The binder covered a patch of strands and loops, rich in aromatic side chains and bordered by a helix, on [ribosomal protein bS18]-alanine N-acetyltransferase from Bacillota. The structures and outcomes described here reflect how a structure prediction model saw the interface, and none was measured in a laboratory.

Target sequence: MPVVIEPMRVRDLDAVLAIERVSFPTPWSRYAYLSELLENDRAHYVVARTADGKVAGYLGLWMIVDEGHITTIAVHPAYRGRGVGRQLLAAAERIVQAQGGVRLTLEVRVSNYAAYSLYQKFGYVNVGIRPGYYRDNNEDAIIMWKELYQDSR

Starting design, a 70-residue minibinder with two helices and a tail: MTRAERAQANADWVNDLFEMLAARLLEEYERAPRKTARALARYRRKLAELERWREEYLARVRRAGLFEAP

Structure prediction before any mutation:
Amino acid sequence: MPVVIEPMRVRDLDAVLAIERVSFPTPWSRYAYLSELLENDRAHYVVARTADGKVAGYLGLWMIVDEGHITTIAVHPAYRGRGVGRQLLAAAERIVQAQGGVRLTLEVRVSNYAAYSLYQKFGYVNVGIRPGYYRDNNEDAIIMWKELYQDSR
Amino acid sequence: MTRAERAQANADWVNDLFEMLAARLLEEYERAPRKTARALARYRRKLAELERWREEYLARVRRAGLFEAP
Repeated sequence: MPVVIEPMRVRDLDAVLAIERVSFPTPWSRYAYLSELLENDRAHYVVARTADGKVAGYLGLWMIVDEGHITTIAVHPAYRGRGVGRQLLAAAERIVQAQGGVRLTLEVRVSNYAAYSLYQKFGYVNVGIRPGYYRDNNEDAIIMWKELYQDSR
Repeated sequence: MTRAERAQANADWVNDLFEMLAARLLEEYERAPRKTARALARYRRKLAELERWREEYLARVRRAGLFEAP
């Protein structure tokens, strides 16, 4: 479905937090998002906005040296399966490339088959496991990355 | 979870990410076709930037209220 990817604003946080609470066992607080939006020069947060102005999803990343690290990504349940996640990931690539980054990386729960499948279809590869990474249930994370501007020569 | 426990969990998250990225920087250097002075200098510069990132983010996540729940 068509969405506009645009910078996340403080006025988007009610919608973002609503998605956060139904998407993650350990949702970020409003204060955490405010700190990222207002005080973190390395952070880039975007929303996917529908034509009628609703937030369908969001993504955040940190630029760390020459890597983009996706800190969060979620799609509102009513908009899942319609290409919103793919558009958010494409936007993350553009942001990282514009900042001179050469790689995107993320963590995903070993139990999150839907997200893992999406990342694989979008060109991320499994590069390892971090045992007990998720503190709520001691679940392992799969570490995935995607090289940008890879020269195959 | 208490406020202090949450701050420590966030600090642990930052340190875990630092360790992962530092290991990748070392791997990139070890894979360099030649261990030139330029390759070593680039590795050291990136590692120093990563260490600075870690110090900044630890200060942020340990401040009262940064990642707090009610």

## Variant 1: position 49

Mutating E to F at position 49, in the binder's second helix, reduced predicted binding. Neither this variant nor the start could be placed reliably on the target, so contacts offered no explanation. The start remained the best design so far.

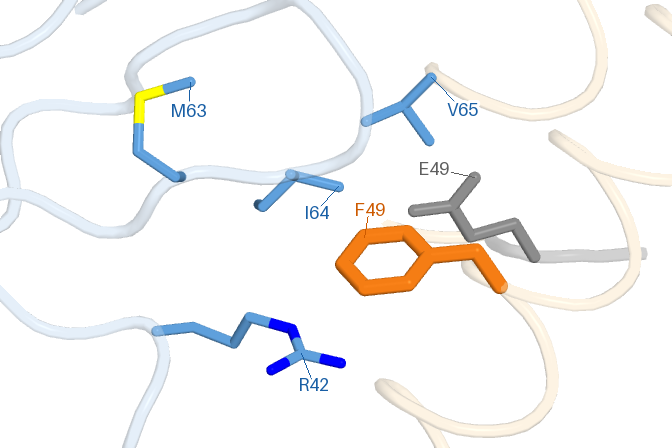
E to F at position 49 near target R42, M63, I64 and V65, with the old side chain gray, the new one orange and target residues blue. Each close-up shows one of several predicted models, with close polar atoms joined by dashes; the discussion ignores those that don't recur across predictions.

## Variant 2: position 21

With L to I at position 21, in the first helix, the modelled interaction got much stronger. The binder now had a defined placement, with I21 against target I64 and E67. Isoleucine branches closer to the backbone than leucine, and that shape may have fitted this spot better. The mutation was carried forward.

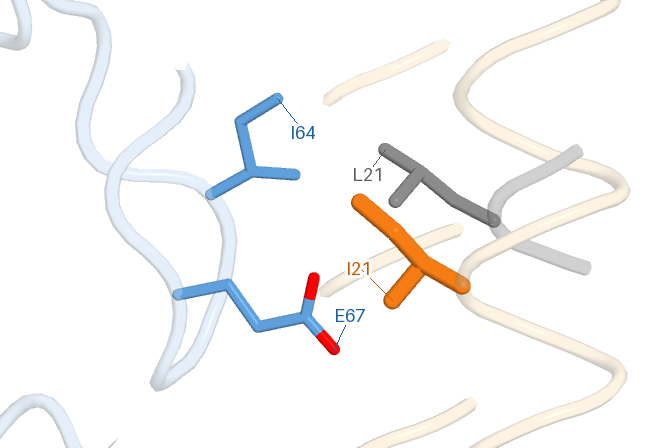
L to I at position 21, with target I64 and E67.

## Variant 3: positions 16 and 49

D to Q at position 16, in the first helix, together with E to K at position 49, underperformed in silico. D16's salt bridge to target R130 became a hydrogen bond from neutral Q16, while K49 lay against target V65 as E49 had. Either change in charge could have been responsible.

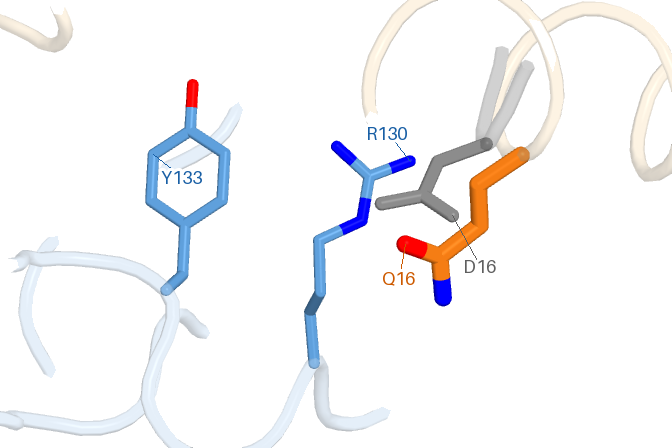
D to Q at position 16, with target R130 and Y133.

## Variant 4: position 70

P to W at position 70, the tip of the tail, came out behind in the prediction. P70 had no lasting partner, whereas W70 rested on target W28. Binder M20, however, left target R130, suggesting that the new aromatic pairing came at the first helix's expense.

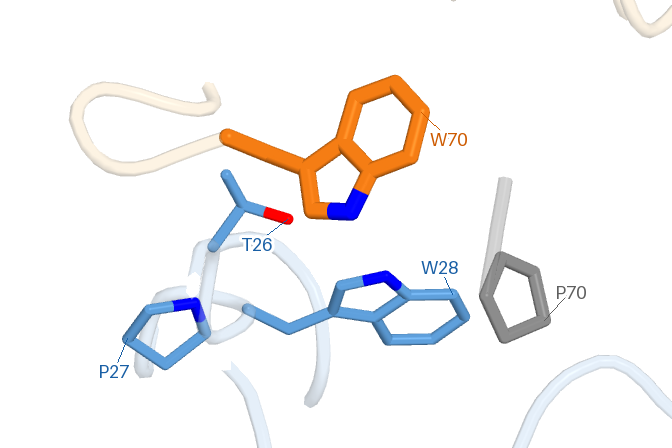
P to W at position 70 near target T26, P27 and W28, with the old binder laid onto the new pose.

## Variant 5: positions 13 and 70

Predicted binding fell with W to Y at position 13 plus P to A at position 70. In the first helix, W13 had touched target W28, W62 and T71 and hydrogen-bonded to Y133. The smaller Y13 lay against target W62, R130 and Y133 and bonded to H69 instead. A70 only grazed target T26, and binder M20 lost target R130. Neither mutation was tested alone.

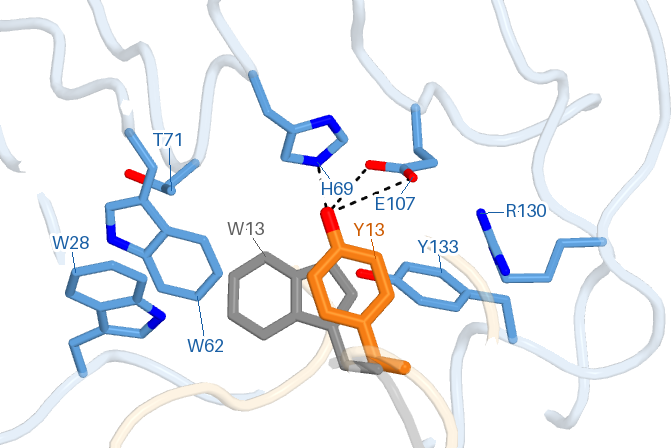
W to Y at position 13, with target residues including W28, W62, H69 and Y133.

## Variant 6: position 67

F to P at position 67, in the tail, gave what was expected to be a weaker binder. Both residues sat against target A32, but binder W13 lost target W28 and T71, and binder I21 lost target E67. Proline restricts the backbone, which may have altered how the first helix settled.

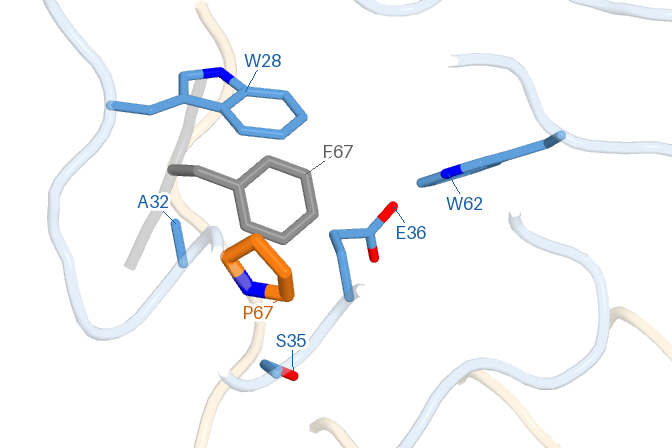
F to P at position 67, with target W28, A32, S35, E36 and W62.

## Variant 7: positions 17 and 60

Combining L to Y at position 17 with R to H at position 60 sharply reduced predicted binding. L17, in the first helix, had nestled against target W62 and H69, while R60, in the second, had engaged target S35, E36 and N40. The variant had no reliable placement. Crowding by tyrosine or the loss of arginine's charge could have contributed.

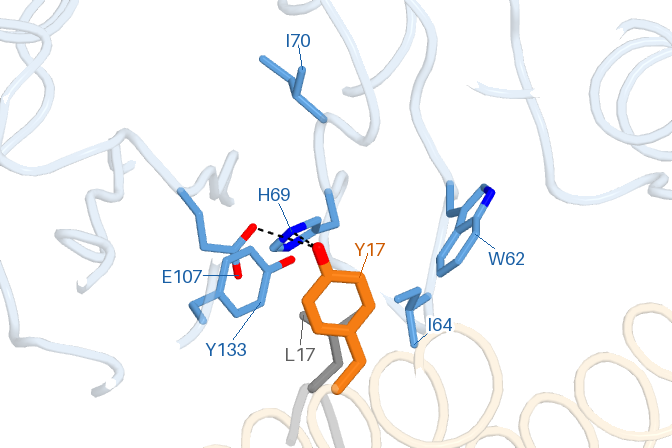
L to Y at position 17, with target residues including W62, I64 and H69.

## Variant 8: position 60

R to Q at position 60 came out far behind in the prediction. R60 had formed a salt bridge with target E36, hydrogen-bonded to S35 and leaned on N40. Q60 made only a hydrogen bond to target E39. This acidic edge of the site seemed to favor a long, positive side chain, consistent with the histidine variant.

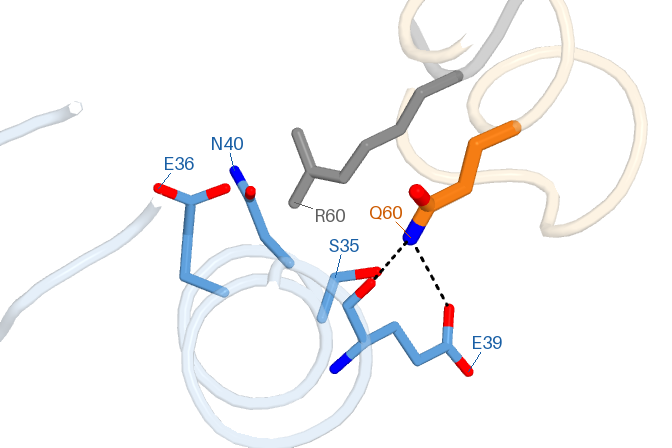
R to Q at position 60, with target S35, E36, E39 and N40.

## Variant 9: position 57

The modelled interaction got weaker with Y to F at position 57, in the second helix. The ring still met target W62, but the hydrogen bond and packing with target N40 disappeared. Since phenylalanine lacks only the hydroxyl, that group probably helped anchor the helix.

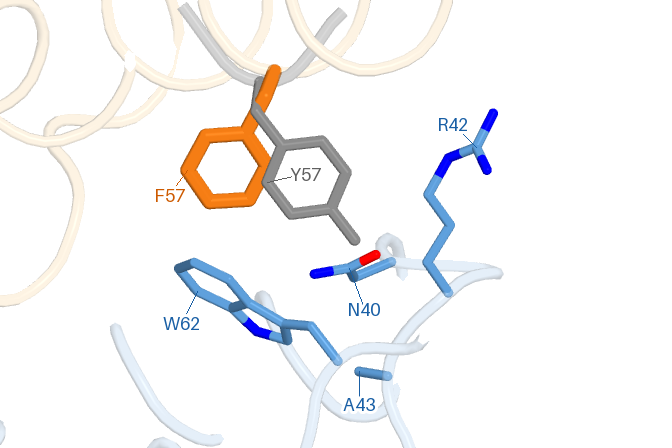
Y to F at position 57, with target N40, R42, A43 and W62.

## Variant 10: position 50

L to M at position 50, in the second helix, underperformed by a wide margin in silico. L50 had pressed against target V65, which M50 merely brushed. Binder F18 and W53 gained contacts, while W13, L17 and M20 lost some. Branched leucine may have held the target valine more firmly than flexible methionine could.

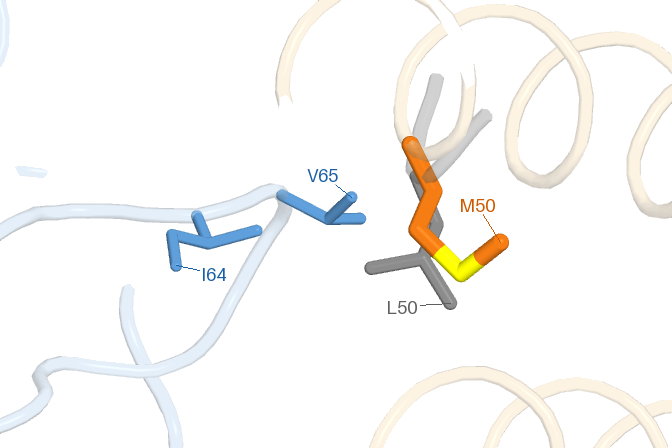
L to M at position 50, with target I64 and V65.

## Variant 11: position 16

D to T at position 16 improved predicted binding over variant 2, until then the best design so far. T16 rested on target Y133, and binder E19 took over the salt bridge that D16 had made with target R130. Threonine thus seemed to add packing while the charge pairing survived, a handover not seen with glutamine. The mutation was kept.

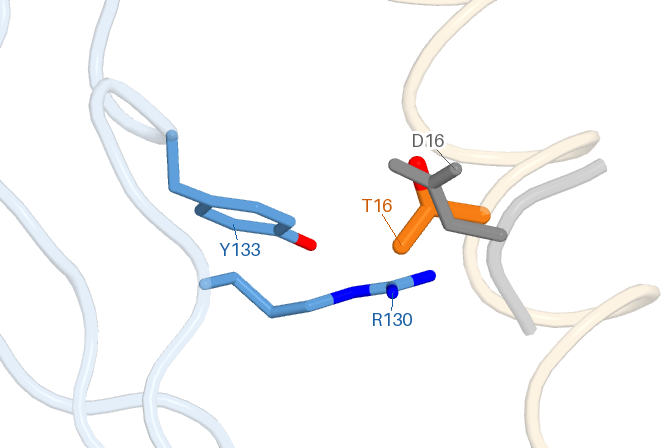
D to T at position 16, with target R130 and Y133.

## Variant 12: positions 64 and 67

A to G at position 64, with F to P at position 67, far outperformed the best design so far in silico. A64 had lacked a steady partner, and G64 only skimmed target Y31. Residue 67, however, moved from target A32 to W28, E36 and W62. Binder L66 also reached target W62, P70 reached target Y133, and R60 bonded to the backbone of target E39, although binder W13 and W53 gave up some packing.

Proline here had lowered predicted binding in variant 6, before T16 and G64 were present. Glycine's flexibility may have let the tail turn and lay proline against the target's tryptophans, but glycine was never tested alone. Both mutations were carried forward.

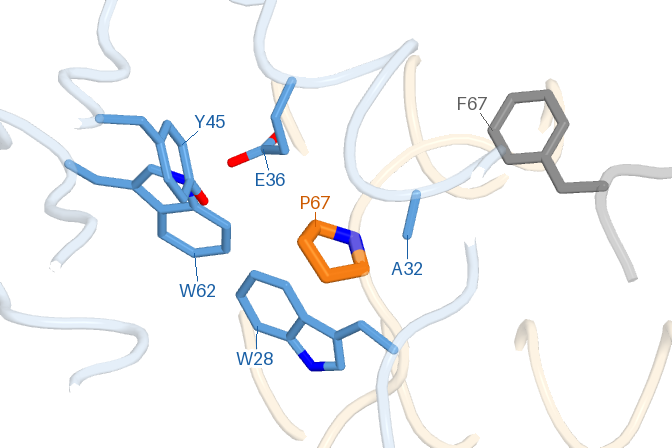
F to P at position 67 near target W28, A32, E36, Y45 and W62, with the old binder laid onto the new pose.

## Variant 13: position 57

Y to Q at position 57 was expected to give a weaker binder than variant 12. Y57 had hydrogen-bonded to target N40 and lain against R42 and W62, whereas Q57 scarcely reached N40. Taken with the phenylalanine variant, this suggested that both ring and hydroxyl mattered.

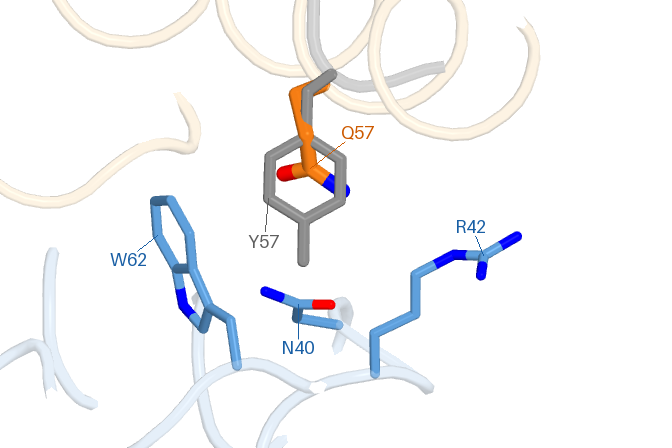
Y to Q at position 57, with target N40, R42 and W62.

## Variant 14: position 70

With P to L at position 70, the modelled interaction got much weaker. Leucine retained proline's packing against target Y133 and Y134 but lost its backbone hydrogen bond with target R135. Binder E19 also lost its salt bridge to target R130. Proline's rigid ring may have held the chain end in a suitable geometry.

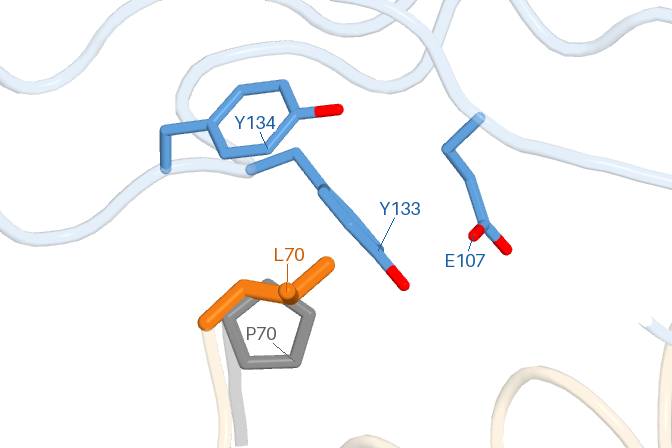
P to L at position 70, with target E107, Y133 and Y134.

## Variant 15: positions 46 and 64

K to Y at position 46, paired with G to F at position 64, greatly reduced predicted binding. In the second helix, Y46 stayed against target V65 but could not replace lysine's salt bridge with target D66. F64 gained packing with target Y31, A32 and S35 and a backbone hydrogen bond to W28, yet the binder shifted, and its A9, L17 and E19 lost contacts. The missing charge, the added bulk or both may have outweighed the gains.

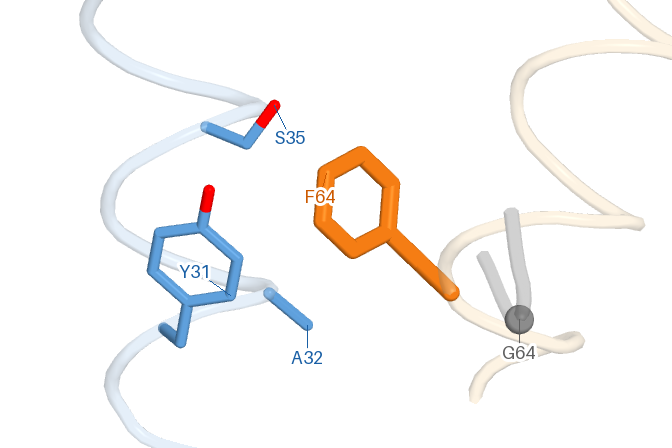
G to F at position 64 near target Y31, A32 and S35, with the old binder laid onto the new pose.

## Variant 16: position 69

A to Q at position 69, in the tail, fell far behind in the prediction. A69 had made no persistent contact, while Q69 touched and hydrogen-bonded to target Y133. Binder P70 then left target Y133 and Y134 for F24, so glutamine apparently displaced its neighbor from a more useful place.

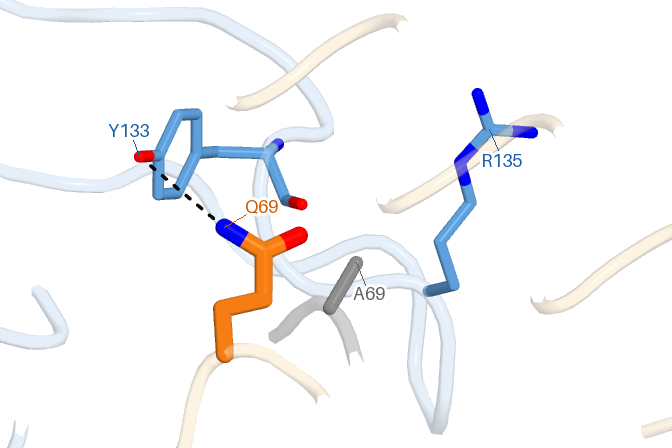
A to Q at position 69, with target Y133 and R135.

## The overall best design

Variant 12 was the best overall, with a confidently modelled interface and predicted binding far above the start. It carried D to T at position 16, L to I at position 21, A to G at position 64 and F to P at position 67.

Final sequence: MTRAERAQANADWVNTLFEMIAARLLEEYERAPRKTARALARYRRKLAELERWREEYLARVRRGGLPEAP

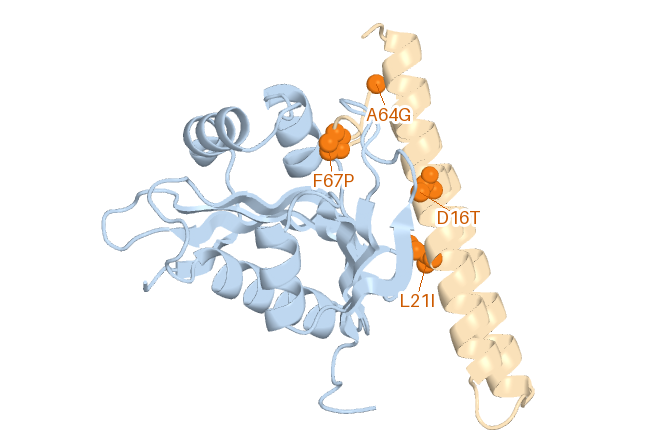
The final complex, with the target pale blue, the binder pale orange and side chains that differ from the start as orange spheres.

## What this target wants from a binder

On the first helix, the predictions favored isoleucine at 21 against target I64 and E67, and threonine at 16, with E19 pairing with target R130. Binder W13 and L17 covered target W62, though neither was mutated alone.

On the second helix, they favored leucine at 50 against target V65, tyrosine at 57 spanning target N40 and W62, and arginine at 60 beside target E39. Lysine at 46 paired with target D66, but its contribution was not isolated.

In the tail, they favored glycine at 64 together with proline at 67, and proline at 70 against target Y133 and Y134. They disfavored removing the charge at 60, the ring or hydroxyl at 57, or the branching at 50, as well as larger side chains at 69 or 70, where any new contacts came at the cost of existing ones.